Student: How does this antibody Fv sit on its target, a retrotransposon gag domain-containing protein from Rossellomorea marisflavi?

Target: MRTIKGAALIGEFNILLREMRQKLNEANIDEYVRKFERLYKRLGKFNRKNKDARFKAGFVKAEEGTGRVIDFLKGPGDPAVYKEALEMLKKAVELMPGDKT

Starting design: VH: EVQLQESGPSLVKPSQTLSLTCSVTGDSIEYLIWSWIRKFPGNKLEYMGYIYNEENKGYHPSLKSRISITRDTSKNQYYLQLNSVTTEDTATYYCASRFYGVWGAGTTVTVSS VL: DIVLTQSPATLSVTPGDSVSLSCRASQSISNKLHWYQQKSHESPRLLIKYATQSMSGIPSRFSGSGSGTDFTLSINSVETEDFGMYFCQQAYTMPLTFGGGTKLEIK

Backbone model:
């Protein structure tokens, strides 16, 4: 049951990241800020309550990376922040156990 | 420090294709949104379009049938191609980065017989 | 397309004066208006994003206000380096559009 909630949040994270790379433009930046803020809040709530060690590293990194994406989108657009956010999101995906099937 | 520089022909004949290059130094173009903007005689500005990556580009509706924006990340360059030009395409063309808030110096292109 | 109307077209002032530049949108654009400066022989640069947020390195004498359809760029105590063109730009919807500009010139 808690694994299903974790899998759903990972699914939303991956969908939103893919959507951003496909659709982000100069007119919808704040739409993506709102979407990432919503995800950030849910990841934070899940991480505070999560007792399953299998997902801890990945979810913590996903929360951290989500926060840095928000910082980049709301801030002056510093390329170092953007690159850091991308690396955190990549690391979050790597920390999630993959399905080899 | 990010710098942008436009290059290409200063004169193009009607019906031909205008091709411009933006060379970017100081950071990689892979991660950010890169744009083309033009200024007509009389100081009217037009946002022509952008490229984020090969699957995410956007063009001004009035140009959509004849504009293409592409990039080459190995050369750290992105490109404007505008087909079937007319004298109304005479303008100064700028490449720009929205995130850095910087524009290139601009290159003036005249479309004339 | 969203039309941005800038006024006045030209503003003649003496250094030390305080001035306001207007940008009006043909429909509400929330706070999604940006201000650019273009000095003679220079490229445009972004001064203010989202109506009120100054870019890093912009002098504090520049400030933005407004939302919806009416926006103002204020310059408190104009300096000689401030003369040039000022453009507003909306980022509410594609296509992005610019105002016609205001020329700030020495009286």
């Amino acid at each position: 049951m808690r694994t299903i909630k974790g899998a759903a949040l990972i699914g939303e994270f991956n969908i939103l990241l893919r959507e951003m790379r496909q659709k982000l433009n100069e007119a919808n930046i704040d739409e993506y800020v709102r979407k990432f803020e919503r995800l950030y809040k849910r990841l934070g709530k899940f991480n505070r309550k999560n007792k399953d060690a299998r997902f801890k590293a990945g979810f913590v990194k996903a929360e951290e990376g989500t926060g840095r994406v928000i910082d980049f989108l709301k801030g002056p657009g510093d390329p170092a922040v953007y690159k850091e956010a991308l690396e955190m999101l990549k690391k979050a995906v790597e920390l999630m156990p993959g399905d080899k099937t | 420090e990010v710098q942008l520089q436009e290059s290409g022909p200063s004169l193009v004949k009607p019906s031909q294709t205008l091709s411009l290059t933006c060379s970017v130094t100081g950071d990689s173009i892979e991660y950010l949104i890169w744009s083309w903007i033009r200024k007509f005689p009389g100081n009217k500005l037009e946002y022509m379009g952008y490229i984020y990556n090969e699957e995410n580009k956007g063009y001004h509706p009035s140009l959509k049938s004849r504009i293409s924006i592409t990039r080459d990340t190995s050369k750290n360059q992105y490109y404007l191609q505008l087909n079937s030009v007319t004298t109304e395409d005479t303008a100064t063309y700028y490449c720009a980065s929205r995130f850095y808030g910087v524009w290139g110096a601009g290159t003036t292109v005249t479309v004339s017989s | 397309d969203i039309v941005l109307t800038q006024s006045p077209a030209t503003l003649s002032v003496t250094p030390g004066d305080s001035v306001s530049l207007s940008c009006r949108a043909s429909q509400s654009i929330s706070n999604k208006l940006h201000w650019y400066q273009q000095k003679s022989h220079e490229s445009p640069r972004l001064l203010i994003k989202y109506a009120t947020q100054s870019m890093s390195g912009i002098p504090s004498r520049f400030s933005g206000s407004g939302s919806g359809t009416d926006f103002t760029l204020s310059i408190n105590s104009v300096e000689t380096e401030d003369f040039g063109m000022y453009f507003c730009q909306q980022a509410y919807t594609m296509p992005l559009t610019f105002g016609g500009g205001t020329k700030l010139e020495i009286k």

Tutor: The structures and binding effects here are all computed, with no experimental test. Numbering is sequential along each chain; binder residues are marked heavy or light, and unmarked ones are the target's. Heavy I33 lies against the loop of L24, N25 and E26, heavy L32 and F99 meet F72, and light K32 pairs with D30.

Student: Heavy Y100, in CDR-H3, rests on P79. Is the Y100L mutant likely to gain or lose affinity?

Tutor: Likely to gain, so it becomes the parent sequence. Leucine only grazes E26, while light K49 gains a hydrogen bond to K74's backbone. Removing the ring may let neighbors settle.

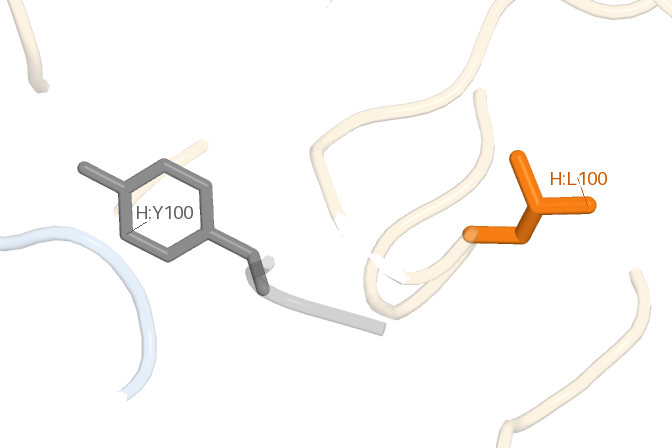
Heavy Y100L, old binder overlaid on the new pose, with the old side chain gray, the new orange, and no target residues (otherwise blue) near enough to draw. Throughout, dashed lines are the polar contacts of just the one model drawn; the text counts only contacts that most of the models share.

Student: Heavy L32 now contacts F72 and G77; heavy G101 has no steady partner. Is binding worse or better with heavy L32F and G101S?

Tutor: Predicted better, and both carry forward. Phenylalanine meets F72 and P79, and serine brushes P76. An aromatic ring plausibly suits this hydrophobic patch, though either replacement could be responsible.

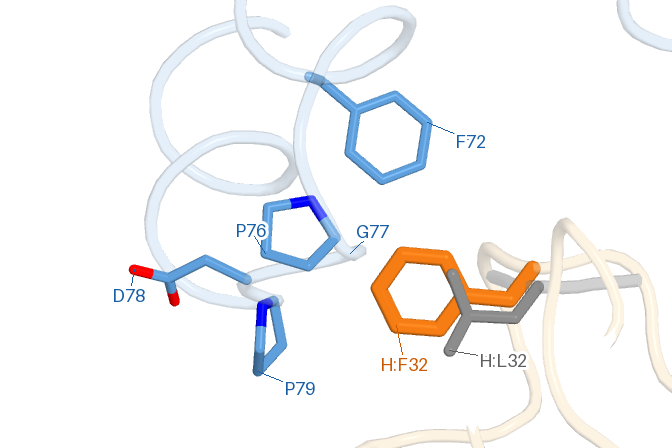
Heavy L32F beside F72 and P76 through P79.

Student: Heavy I33 touches L24, N25, E26 and I29. Up, down or flat for heavy I33Y?

Tutor: Sharply down, by prediction. Tyrosine keeps only N25, and contacts with R21 and L86 disappear elsewhere. The ring seems too bulky for its present surroundings.

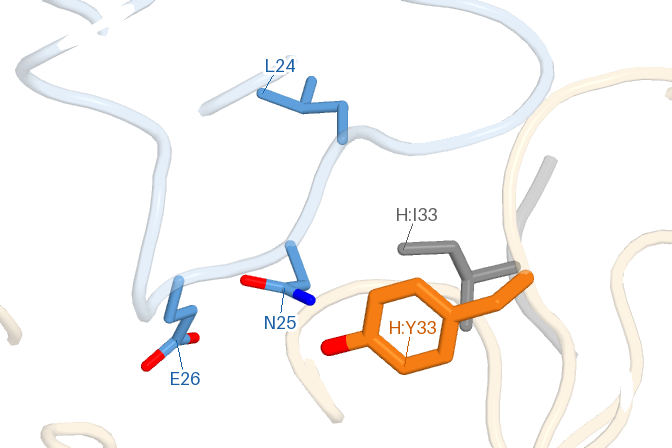
Heavy I33Y near L24, N25 and E26, old binder overlaid on the new pose.

Student: Heavy D27 rests on P79, heavy S28 skims it, and heavy L100 grazes E26. Would I regret ordering heavy D27R, S28R and L100Y?

Tutor: Probably; modeled binding gets much worse. Only heavy R27 touches the target, faintly, and heavy F32 and R98 lose F72. Positive charge near K83 may hurt, as may restoring the tyrosine.

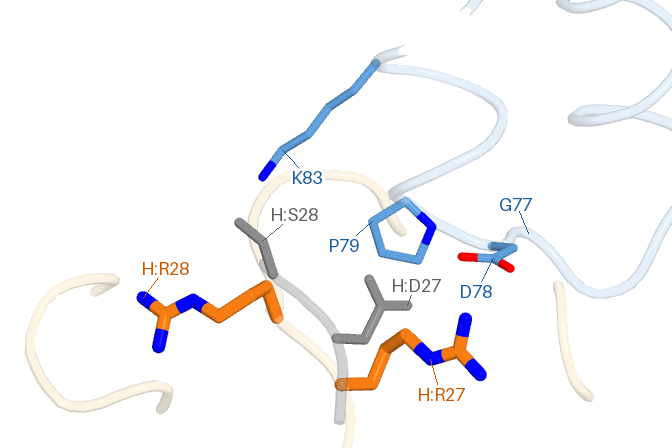
Heavy D27R and S28R near G77, D78, P79 and K83.

Student: Heavy E30 has no steady contact, heavy I33 holds the L24 loop, and light M94 covers N25 and A27. Gain or loss for heavy E30D and I33Y with light M94V?

Tutor: A likely loss of affinity. Tyrosine now lies along the loop and hydrogen-bonds to E26, but aspartate finds no partner and valine hardly reaches A27. Lost methionine packing may contribute.

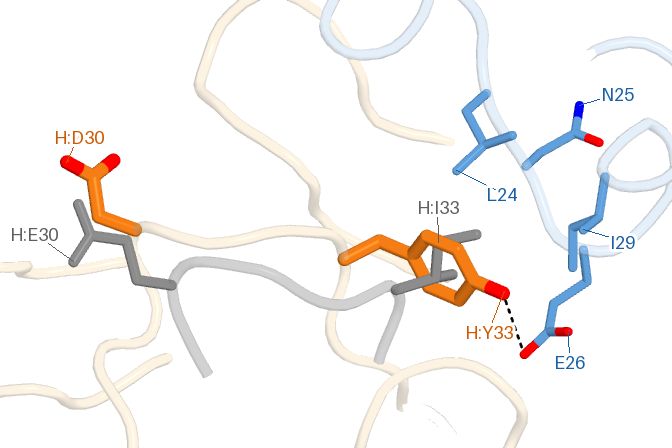
Heavy I33Y and E30D with L24, N25, E26 and I29.

Student: Heavy F32 contacts F72 and P79, heavy Y52 meets R21 and Y82, and heavy N56 bonds to the R21, Q22 and L24 backbones. Worse or better with heavy F32I, Y52L and N56S?

Tutor: Far worse in the model. Isoleucine loses F72, leucine cannot hydrogen-bond to Y82, and serine holds only Q22. Any of these losses could matter.

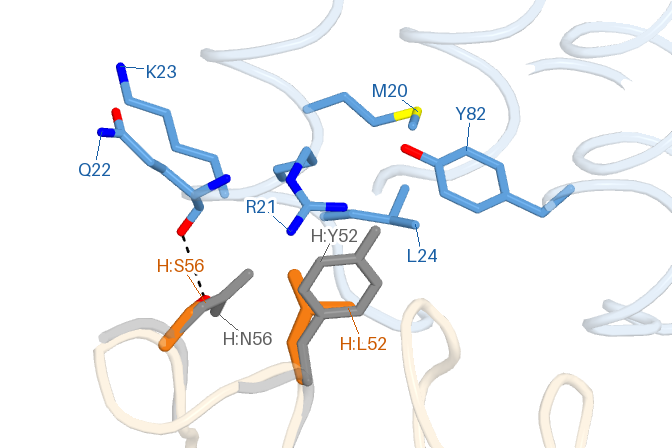
Heavy N56S and Y52L beside M20 through L24 and Y82.

Student: Which way does binding move with just heavy E30D and light M94V, replacing the unpartnered glutamate and the methionine on N25 and A27?

Tutor: Down, as computed. Aspartate remains unpartnered and valine merely brushes both residues, suggesting the shorter side chain gives up useful packing here.

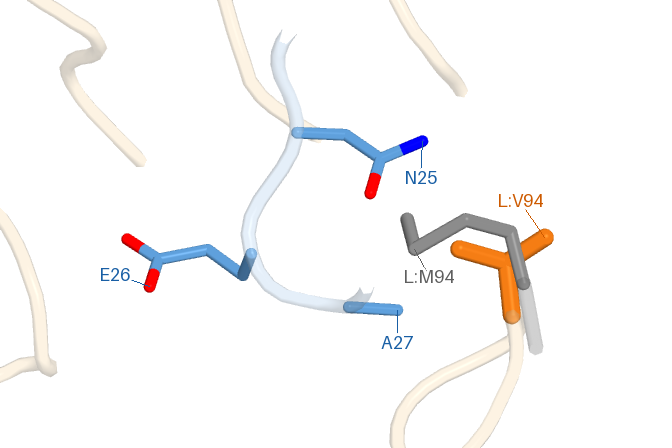
Light M94V near N25, E26 and A27.

Student: In CDR-L3, light A91 skims E26 and A27, light M94 covers N25 and A27, and light L96 contacts E26. Would I regret light A91R, M94V and L96V?

Tutor: Probably; predicted binding weakens. Both valines contact E26, but arginine forms no salt bridge, and heavy I33 and F99 lose E26. Reshaping this pocket may disturb the glutamate's fit.

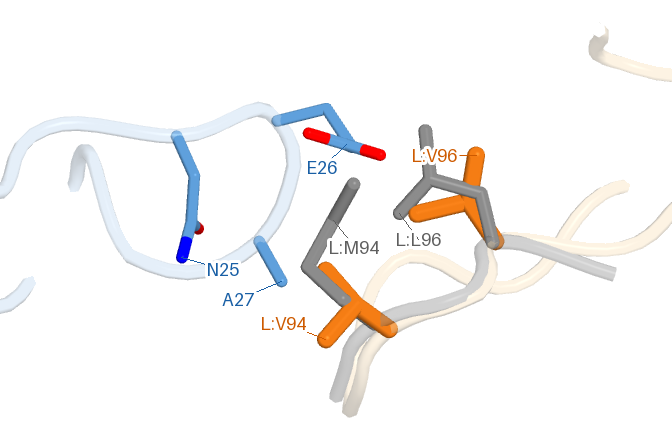
Light M94V and L96V around N25, E26 and A27.

Student: Take unpartnered heavy E30, heavy I33 on the loop, and light L96 on E26. Does affinity rise or fall with heavy E30D and I33Y plus light L96V?

Tutor: It likely rises, making this the parent sequence. Tyrosine hydrogen-bonds to E26, valine keeps its E26 contact, aspartate grazes R21, and heavy F32 gains M20 and R21. The same heavy replacements fare worse alongside light M94V, so perhaps shrinking light L96 makes room for the ring.

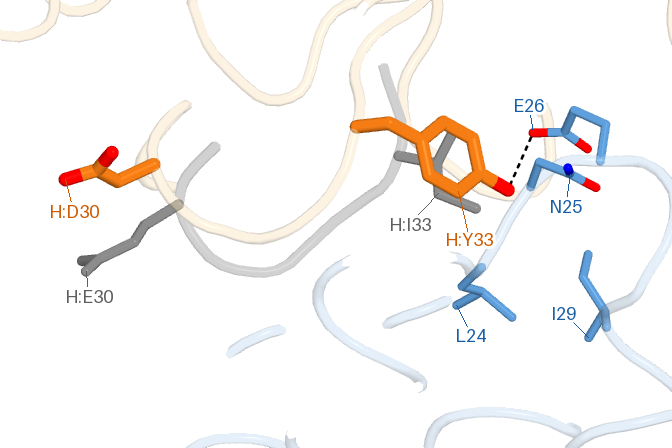
Heavy I33Y and E30D near L24, N25, E26 and I29.

Student: Heavy F32 now spans M20, R21, L24, F72 and Y82; light M94 covers N25 through A27. Worse or better with heavy F32I and light M94V?

Tutor: Predicted much worse. Isoleucine meets F72, P79 and Y82 but loses M20, R21 and L24, while valine scarcely touches. The ring probably bridges the two helices better, although this mutant doesn't isolate it.

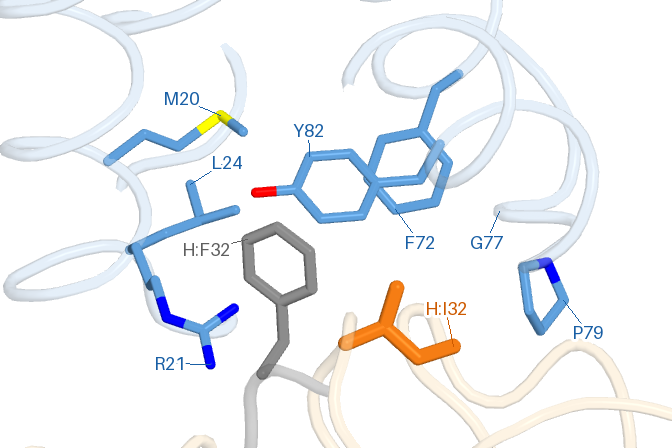
Heavy F32I among M20, R21, L24, F72, G77, P79 and Y82.

Student: Heavy S97 grazes E26; light Y50 lies on D30 and bonds to its backbone. Up, down or flat for heavy S97A and light Y50K?

Tutor: Down in the model. Lysine makes a salt bridge with D30, but the backbone bond goes and alanine loses contact. An exposed charge pair may not repay those losses.

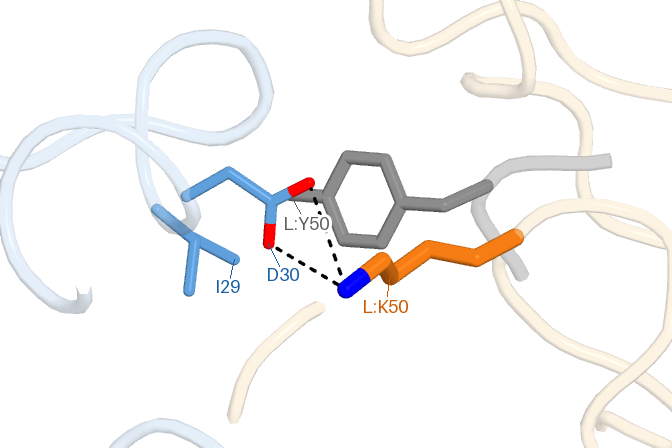
Light Y50K beside I29 and D30.

Student: Heavy G26 just brushes P79, and light Y92 brushes A27. Would I regret heavy G26T with light Y92I?

Tutor: Probably; expected binding drops. Threonine loses contact, isoleucine still skims A27, and heavy F32 leaves M20, R21 and Y82. Replacing glycine may reshape CDR-H1.

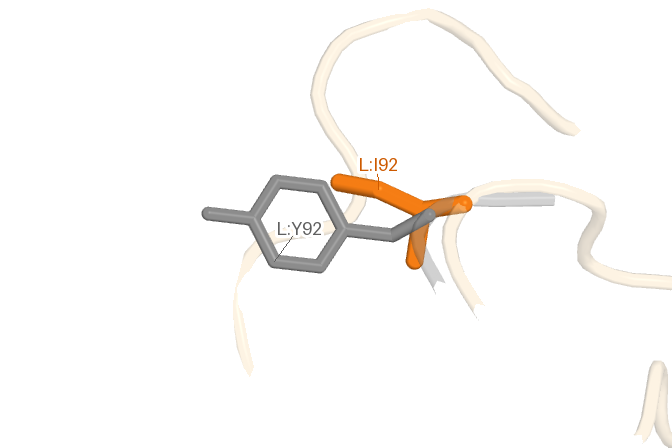
Light Y92I, with no target residue close enough to draw.

Student: Heavy Y52 contacts R21, Q22 and L24's backbone; light M94 covers N25 through A27. Gain or loss for heavy Y52S with light M94V?

Tutor: A likely gain in affinity, and the new parent sequence. Serine keeps the L24 hydrogen bond, valine grazes A27, and heavy D30 forms a salt bridge with R21. Since the other light M94V mutants lose ground, I suspect the small serine helps by freeing room around R21.

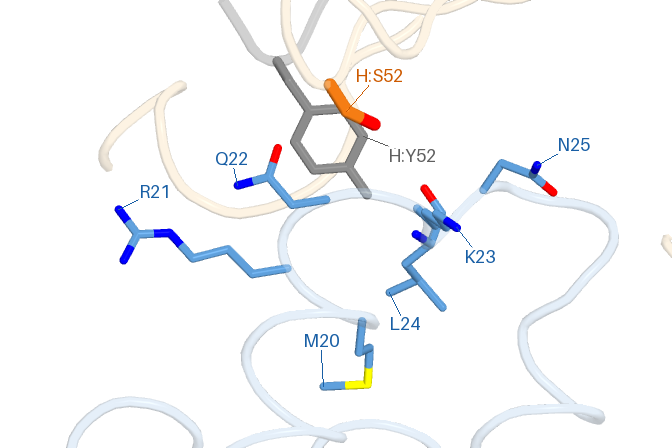
Heavy Y52S beside M20 through N25.

Student: Heavy N53 hydrogen-bonds to Q22, and heavy G58 has no steady contact. Worse or better with heavy N53D and G58H?

Tutor: Neither; predicted binding is about unchanged, so the parent sequence stays. Neither new residue holds the target, suggesting that the Q22 bond is dispensable.

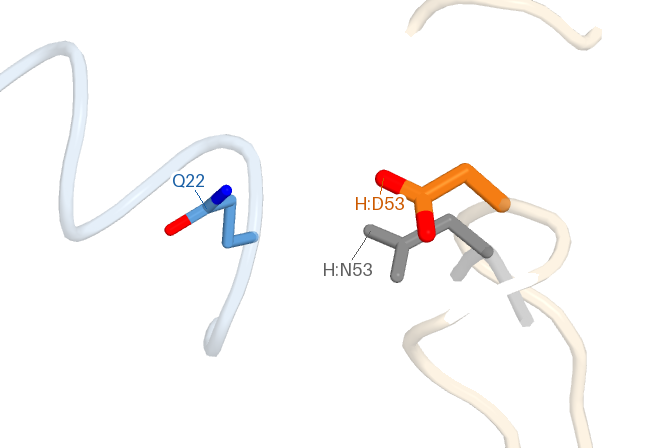
Heavy N53D near Q22.

Student: Heavy Y31 contacts R21 and Y82; heavy R98 meets F72 and bonds to G77's backbone. Up, down or flat for heavy Y31F and R98T?

Tutor: Roughly flat, as computed, and not carried forward. Threonine only skims P76, while phenylalanine covers F72, P79 and Y82, possibly compensating.

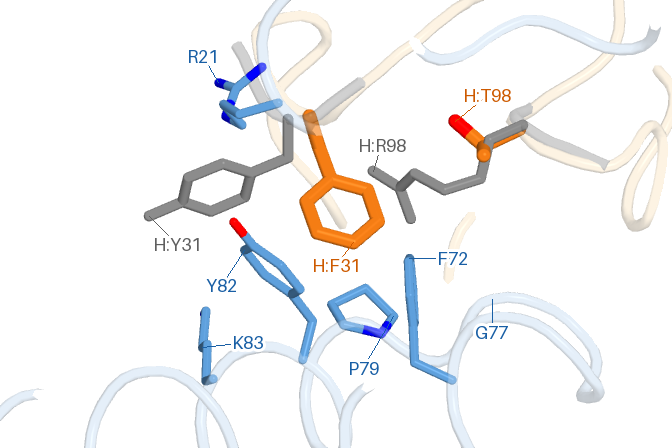
Heavy Y31F and R98T with R21, F72, G77, P79, Y82 and K83.

Student: Light H34 grazes E26, light A91 skims E26 and A27, and light V96 contacts both. Would I regret light H34N, A91F and V96N?

Tutor: Not really; modeled binding holds, though the parent sequence stands. Light N34 and F91 make no steady contact. Light N96 hydrogen-bonds to E26 while heavy Y33 stops doing so, perhaps an even trade.

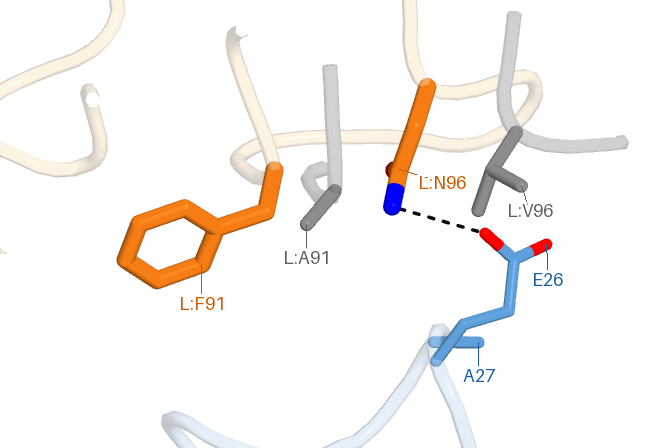
Light V96N and A91F near E26 and A27.

Student: Heavy D30 pairs with R21, heavy Y31 contacts R21 and Y82, and light V96 meets E26 and A27. Gain or loss for heavy D30Q and Y31A with light V96R?

Tutor: Likely neither; affinity probably holds, and these are not kept. Arginine forms a salt bridge with E26, while glutamine and alanine only brush R21. The gain may offset the losses.

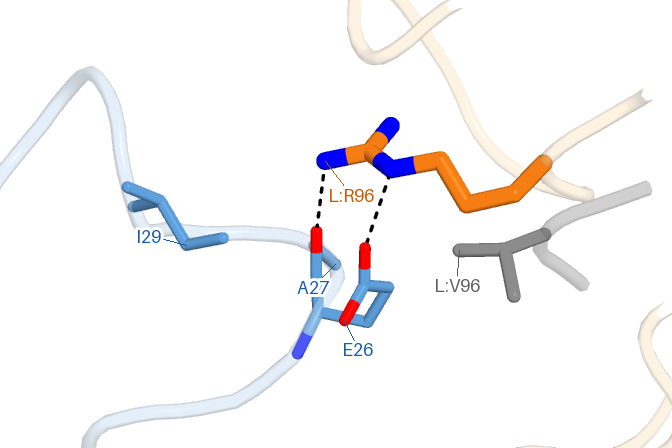
Light V96R beside E26, A27 and I29.

Student: Which design comes out best?

Tutor: The one with heavy E30D, L32F, I33Y, Y52S, Y100L and G101S, plus light M94V and L96V. It is predicted to bind far better than the start, with a confidently modeled interface.

Final design: VH: EVQLQESGPSLVKPSQTLSLTCSVTGDSIDYFYWSWIRKFPGNKLEYMGYISNEENKGYHPSLKSRISITRDTSKNQYYLQLNSVTTEDTATYYCASRFLSVWGAGTTVTVSS VL: DIVLTQSPATLSVTPGDSVSLSCRASQSISNKLHWYQQKSHESPRLLIKYATQSMSGIPSRFSGSGSGTDFTLSINSVETEDFGMYFCQQAYTVPVTFGGGTKLEIK

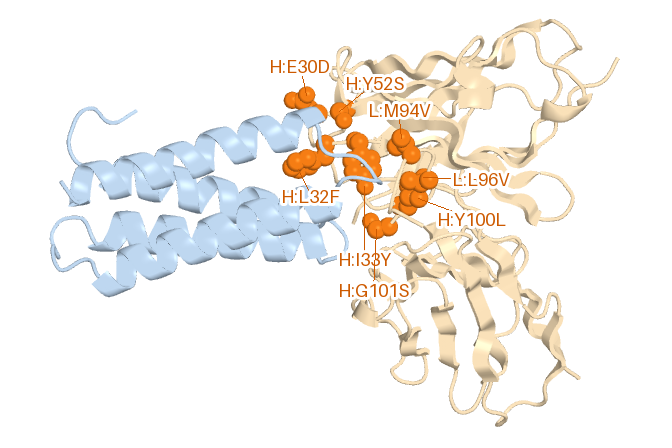
The final complex, target pale blue and binder pale orange, with side chains that differ from the start as orange spheres.

Student: What does this target want from a binder?

Tutor: The predictions favor aromatic packing around L24 and F72, supplied by heavy F32 and F99. They favor hydrogen-bond donors for E26, with heavy Y33 apparently helped by a compact light V96. Small, polar heavy S52 suits L24's backbone, and leucine beats tyrosine at heavy 100. At the edges, heavy D30 pairs with R21, and light K32 and Y50 hold D30.

They argue against isoleucine at heavy 32, arginines at heavy 27 and 28, and lysine at light 50, though each comes with other replacements. The predictions also warn against adding heavy Y33 alone, and a new salt bridge does not always bring a gain in predicted affinity.